Engineer: The target is a serine/threonine protein kinase, possibly just one domain of it: MSPSWKQFGIKAEFVERVKVKMKNPATKERIKGLLEGITKYDLQDRAKVRKWAKTFAKILNEPLTETQEDQLVNFIIAQKIDPNNMLHLIKLYTMFR

The starting minibinder is: QKKKKKKLKKLAELLSELLNLLKEFVKSGDKKKNLKKYNKKAKIIVFDHIFDEDDEEEEEDEELEEEEEEMIRAFNKKQEKELKKLQ

Computed backbone of the complex, before any changes:
Amino acid sequence: MSPSWKQFGIKAEFVERVKVKMKNPATKERIKGLLEGITKYDLQDRAKVRKWAKTFAKILNEPLTETQEDQLVNFIIAQKIDPNNMLHLIKLYTMFR
Amino acid sequence: QKKKKKKLKKLAELLSELLNLLKEFVKSGDKKKNLKKYNKKAKIIVFDHIFDEDDEEEEEDEELEEEEEEMIRAFNKKQEKELKKLQ
């Protein structure tokens, strides 16, 4: 089975570029700050997730088309992430390794 | 086979780190405050591990997925045992 984010149209090259840019400590800290306090209800709100995707892309200097924004939003909504559930977070880790 | 063992080893390291952190916070006296601190630190640990790995790639290995799921299930049992000490 292919990785579930590929099934949503997210490109492997994009994921690789994000991983490289996230090795920068200042960038990583900005993203950690952006994600601070997010609830599972926020992660099911399409408008909030789209806003975060735009801010994420701006911090990483990775311009997104509207289609790419939709793909990211659809993926996040489908994962039904609870940030306080370590099993969900560990599953995300295995998905992106 | 080498790539599969490396991925499983990295997962085992993450799970061990999370469990050890949980045990540390269970020992101290303020149960509610400690659980919040644990959750905050655990999220950071997982976040850092996602981006720490070089991309060796590939794949979708159904046998690997099954083995990872078993490790996660074993971790969940251990985590539940530790959390019950807070009850």
């Amino acid at each position: 089975m292919s990785p579930s984010w590929k099934q949503f149209g997210i490109k492997a090259e994009f994921v690789e570029r994000v991983k490289v840019k996230m090795k920068n400590p200042a960038t990583k800290e900005r993203i950690k700050g952006l994600l601070e306090g997010i609830t599972k209800y926020d992660l099911q709100d399409r408008a909030k997730v789209r806003k975060w995707a735009k801010t994420f892309a701006k911090i990483l200097n990775e311009p997104l088309t509207e289609t790419q924004e939709d793909q990211l939003v659809n993926f996040i909504i489908a994962q039904k992430i609870d940030p306080n559930n370590m099993l969900h977070l560990i599953k995300l880790y295995t998905m992106f390794r | 086979q080498k790539k599969k063992k490396k991925k499983l080893k990295k997962l085992a390291e993450l799970l061990s780190e999370l469990l050890n952190l949980l045990k540390e916070f269970v020992k101290s006296g303020d149960k509610k405050k400690n659980l919040k601190k644990y959750n905050k630190k655990a999220k950071i640990i997982v976040f850092d591990h996602i981006f720490d790995e070089d991309d060796e790639e590939e794949e979708e290995d159904e046998e690997l997925e099954e083995e990872e799921e078993e490790m996660i299930r074993a971790f969940n049992k251990k985590q539940e045992k530790e959390l019950k000490k807070l009850q």

Analyst: All the structures and binding changes here are computed predictions, not measurements.

Engineer: What happens with V46->A/D48->N in the binder?

Analyst: The modelled interface deteriorates sharply. In the starting design, V46 on the binder's second helix rests against target L89, and D48 forms salt bridges with target K28 and K32. Alanine shortens a hydrophobic side chain and asparagine removes a charge, so either could matter. The mutant has no reliable placement on the target, and the swaps' effects can't be separated. The start remains the working design.

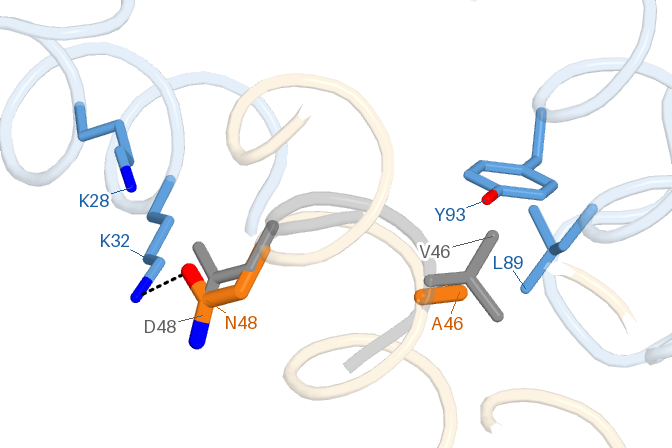
V46->A/D48->N near target K28, K32, L89 and Y93, with old side chains gray, new ones orange and target residues blue. The close-ups each come from a single predicted structure, whose polar contacts are dashed; some don't hold up in repeat predictions, and the text doesn't count them.

Engineer: What about F47->W, on the same helix?

Analyst: It is a poorer predicted binder, and is dropped. F47 nestles among target M22, I31, L35 and the long side chains of K28 and K32. Tryptophan's larger ring may not fit there, though the mutant's position is too uncertain to show a clash.

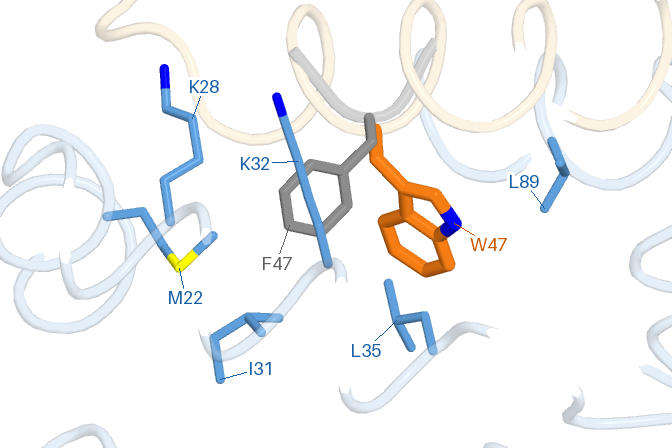
F47->W with target M22, K28, I31, K32 and L35.

Engineer: How does L11->Y fare?

Analyst: That gives a predicted loss, so leucine stays. L11, on the binder's first helix, lies against target Y93 and T94. Tyrosine brings more bulk and a polar hydroxyl, which may suit that spot badly, but there is no dependable bound structure to check.

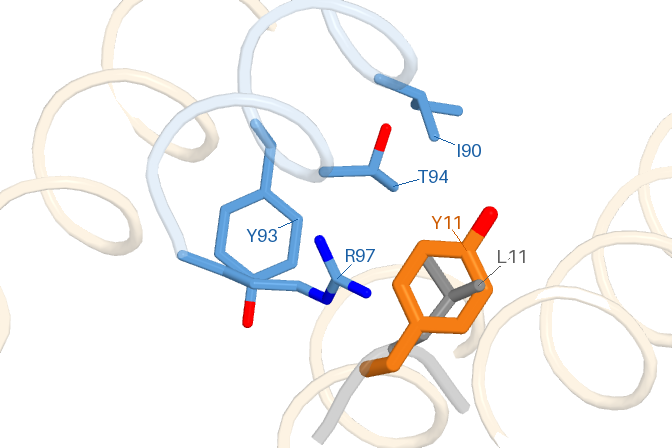
L11->Y beside target I90, Y93, T94 and R97.

Engineer: And F47->M?

Analyst: The modelled interface deteriorates, and the working design keeps F47. Methionine is hydrophobic but flexible, without a flat face to lay against target M22, I31 and L35. Again the binder can't be placed with confidence. Since tryptophan also loses, I infer that this site favors phenylalanine's particular size and shape.

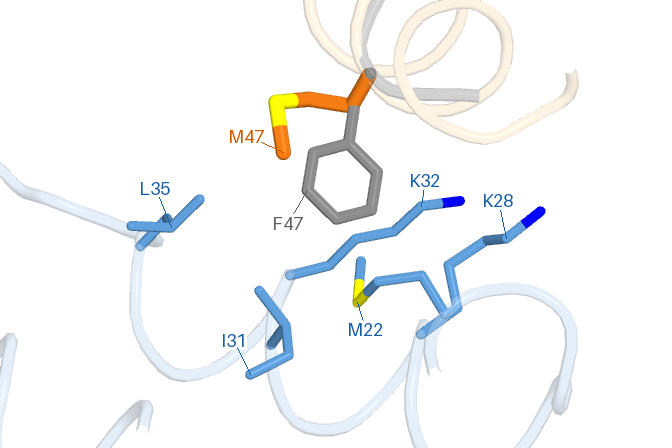
F47->M with target M22, K28, I31, K32 and L35.

Engineer: What does E62->Y/E68->N do?

Analyst: Predicted binding is essentially unchanged. Position 62, in the binder's loop, makes no lasting contact as either residue. On the third helix, N68 touches target T94 just as E68 does. The contacts are much the same, and neither swap is kept.

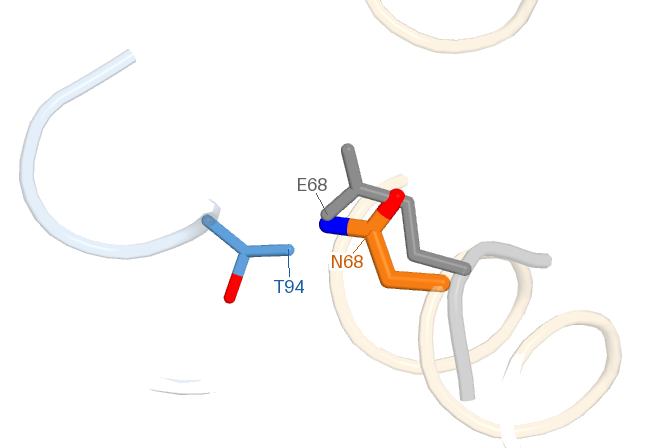
The E68->N swap next to target T94.

Engineer: How about E60->D?

Analyst: The modelled interface holds level, so E60 stays. This loop residue touches target S2, and aspartate touches M1 as well. The charge is preserved, and an added contact at the very end of the target chain appears to be worth little.

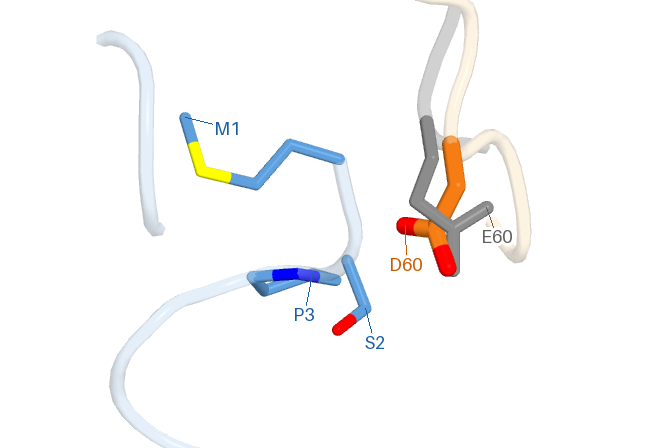
E60->D near target M1, S2 and P3.

Engineer: And the same swap nearby, E62->D?

Analyst: There is no real predicted gain or loss. E62 has no persistent partner, and aspartate only grazes target M1. The position seems peripheral, and the working design is still the start.

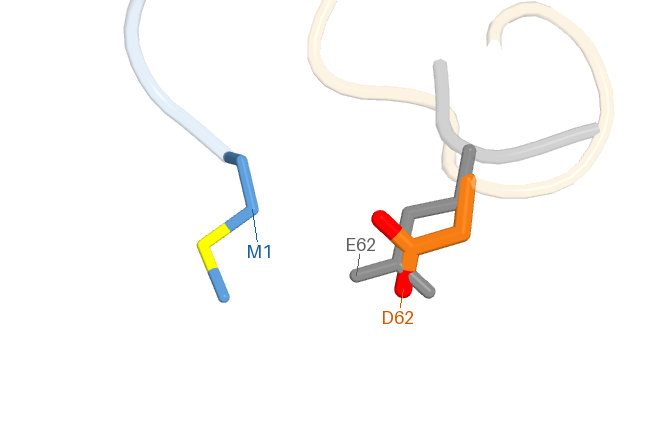
E62->D near target M1.

Engineer: What comes of D55->V?

Analyst: This mutant is a better predicted binder. D55, in the loop, sits against target E16, putting negative charges close together. Valine keeps that contact without the charge and also reaches target K19. Relief of repulsion is the likely reason, perhaps helped by contact with the hydrocarbon part of the lysine. This becomes the working design.

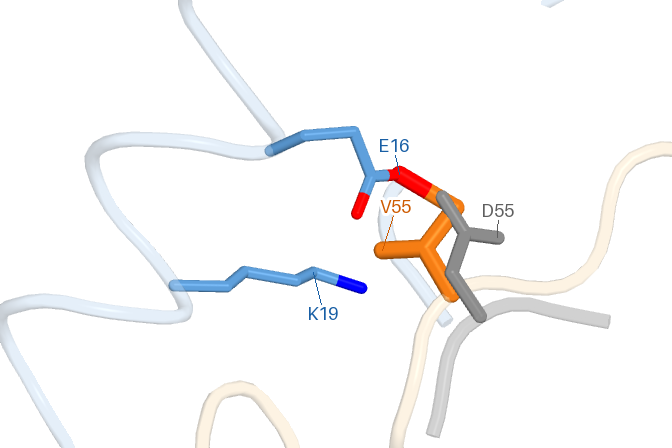
D55->V beside target E16 and K19.

Engineer: On that background, what about F47->A/H49->M?

Analyst: It brings a predicted loss and isn't carried forward. A47 no longer holds any steady contact with the patch around target M22, I31 and L35, while M49 meets target Y93 as histidine does. Other contacts shift: binder I50 gains target L92, for instance, while binder F51 loses K19. I suspect the missing ring, given the other swaps at 47, but H49->M may contribute.

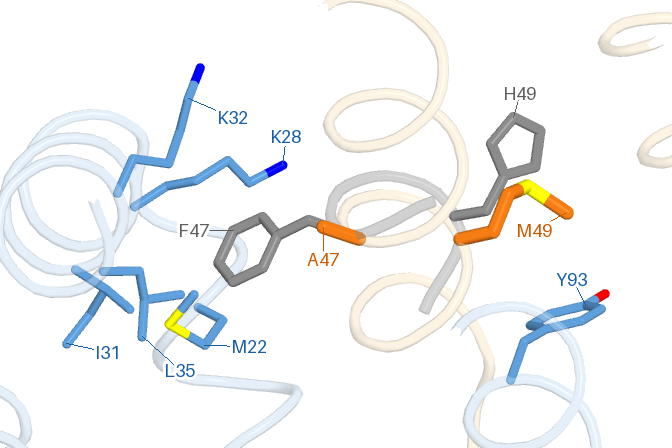
F47->A/H49->M with target M22, K28, I31, K32, L35 and Y93.

Engineer: What does E58->F give?

Analyst: The modelled interface improves. E58 is a loop residue with no stable partner, whereas phenylalanine settles against target W5, V15, F96 and R97. That largely aromatic and aliphatic surface suits a hydrophobic ring, and covering it probably explains the gain. Binder D52 also picks up a backbone hydrogen bond to target K23. F58 joins V55 in the working design.

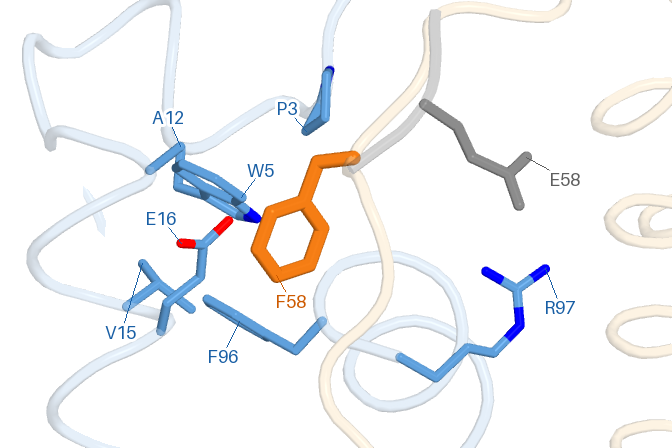
E58->F with target W5, A12, V15, E16, F96 and R97, the old binder laid onto the new pose.

Engineer: How does E53->A turn out?

Analyst: It is a poorer predicted binder, so we leave it out. In the working design, loop residue E53 hydrogen-bonds to target Y93. Alanine can't, and touches target R97 instead. Backbone hydrogen bonds from binder I50 to target K19 and from D52 to K23 also vanish, as does F47's contact with K28. The cost may come from unsettling this whole stretch.

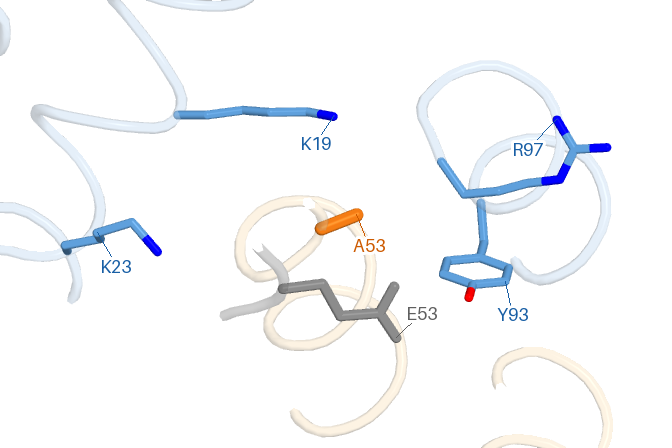
E53->A among target K19, K23, Y93 and R97.

Engineer: And N39->L?

Analyst: That is a predicted gain, and the working design takes it. N39, on the second helix, only skims target N84 and M86, while leucine sits properly against N84. Elsewhere, binder F58 gains target A12 and binder Q79 gains M86, though L11 and E68 lose target T94. Closer packing may help, as may leucine's greater preference for helices, but the contacts don't single out a cause.

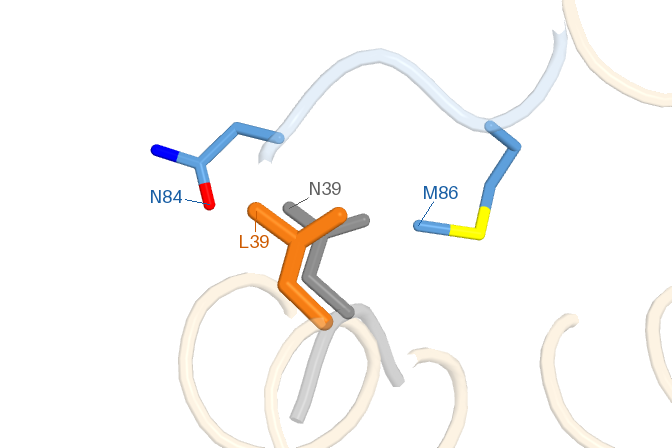
N39->L beside target N84 and M86.

Engineer: What happens with D48->N/E53->G?

Analyst: The modelled interface improves, and both swaps enter the working design. N48 trades the salt bridges to target K28 and K32 for a hydrogen bond to K28. G53 gives up glutamate's contacts with target Y93 and R97 but makes a backbone hydrogen bond to K23. Farther along the loop, E60 now meets target W5 and A12.

Alanine at 53 also lacks the Y93 bond, yet it loses backbone bonding to K23, so glycine's flexibility may let the loop lie more favorably. Still, neither swap appears alone, and neither can take the credit. The result also points to V46->A in the first mutant's loss, although the background differs.

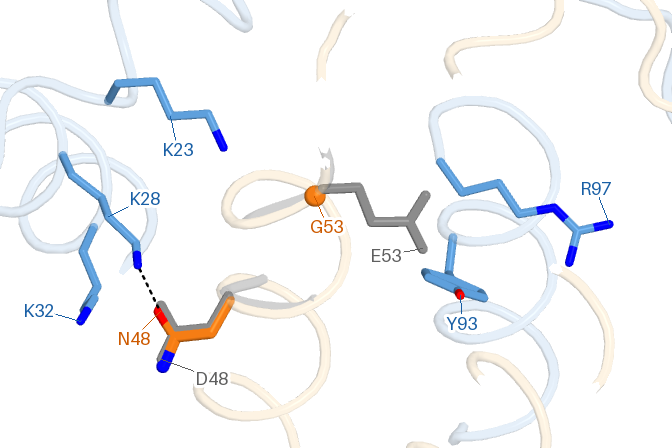
D48->N/E53->G with target K23, K28, K32, Y93 and R97.

Engineer: What about F75->L?

Analyst: Predicted binding weakens, so F75 stays. From the third helix, its ring lies across target L87 and I90. Leucine loses L87 and only brushes M86 and I90, which suggests it is too small to cover this hydrophobic surface. A new salt bridge between binder K40 and target E36 doesn't make up the difference.

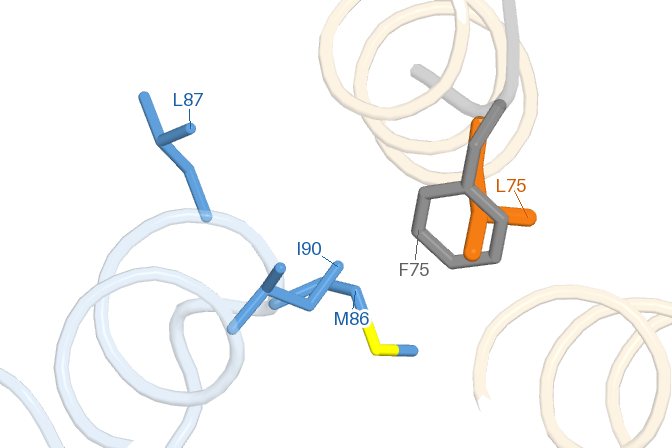
F75->L with target M86, L87 and I90.

Engineer: How does E68->N do by itself?

Analyst: The modelled interface is about as good as before. E68 now forms a salt bridge with target R97, and asparagine substitutes a hydrogen bond. Binder K7 exchanges a like-charge approach to R97 for a backbone hydrogen bond, while binder I50 and F58 lose contacts with target K19. These changes may offset one another, and the working design is unchanged.

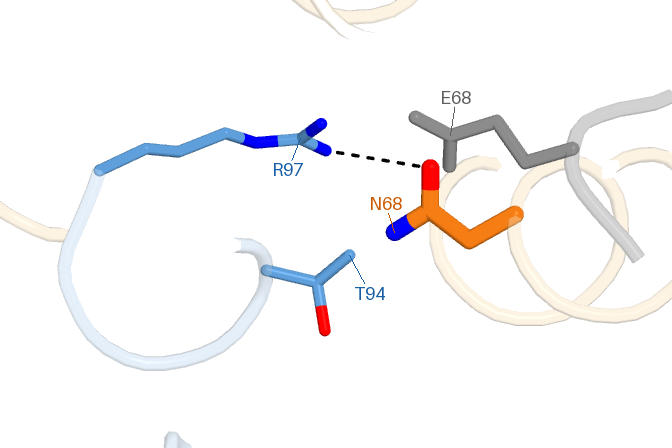
E68->N near target T94 and R97.

Engineer: And F47->A/D52->H?

Analyst: The predicted loss is large, and the mutant is set aside. Alanine again vacates the site around target M22, I31 and L35. D52, on the second helix, has a salt bridge to target K28 and a backbone hydrogen bond to K23, whereas histidine offers just a hydrogen bond to K28. Binder N48 loses its bond to K28, and F51 and G53 lose theirs to K23. Both a hydrophobic anchor and the polar network beside it are disrupted, and I can't divide the cost between the swaps.

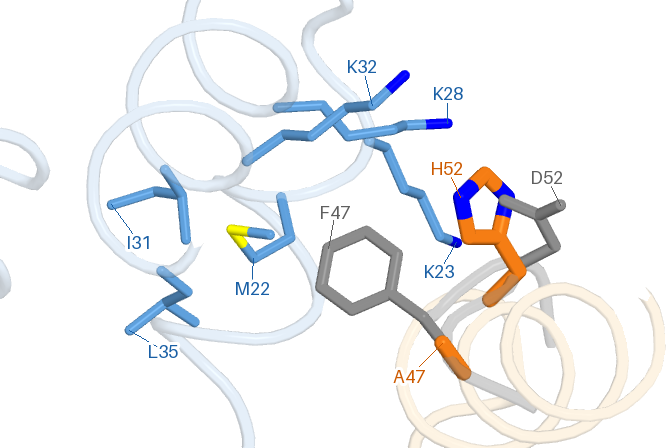
F47->A/D52->H with target M22, K23, K28, I31, K32 and L35.

Engineer: Where does that leave the design?

Analyst: The best design carries N39->L/D48->N/E53->G/D55->V/E58->F. It is a far better predicted binder than the start, with a confidently modelled interface: QKKKKKKLKKLAELLSELLNLLKEFVKSGDKKKNLKKYLKKAKIIVFNHIFDGDVEEFEEDEELEEEEEEMIRAFNKKQEKELKKLQ

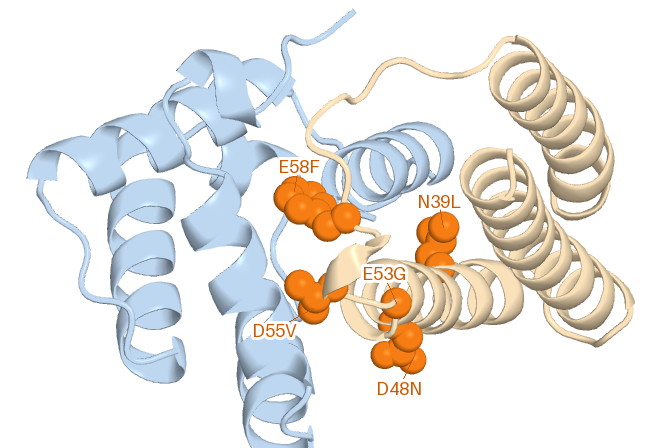
The whole final complex, with the target pale blue, the binder pale orange and the side chains that differ from the start as orange spheres.

Engineer: What does this target want from a binder?

Analyst: The predictions favor well-fitted hydrophobic side chains at several sites. Phenylalanine is preferred at binder 47, against target M22, I31 and L35; at 58, against W5, V15 and F96; and at 75, against L87 and I90. Leucine suits 11, beside target Y93, and 39, beside N84. V46 on target L89 looks worth keeping, though that evidence is indirect.

Near target K19, K23 and K28, the favored design uses backbone hydrogen bonds from binder residues 50 to 53 and a salt bridge from D52, with N48 and G53 as a pair. Position 55 favors an uncharged valine next to target E16, while the swaps at 60, 62 and 68 make little difference.

The things to avoid, on these predictions, are a negative charge beside target E16, a larger or smaller residue at 47, a smaller one at 75, a bulky polar ring at 11, and swaps that disturb the backbone bonding to K23.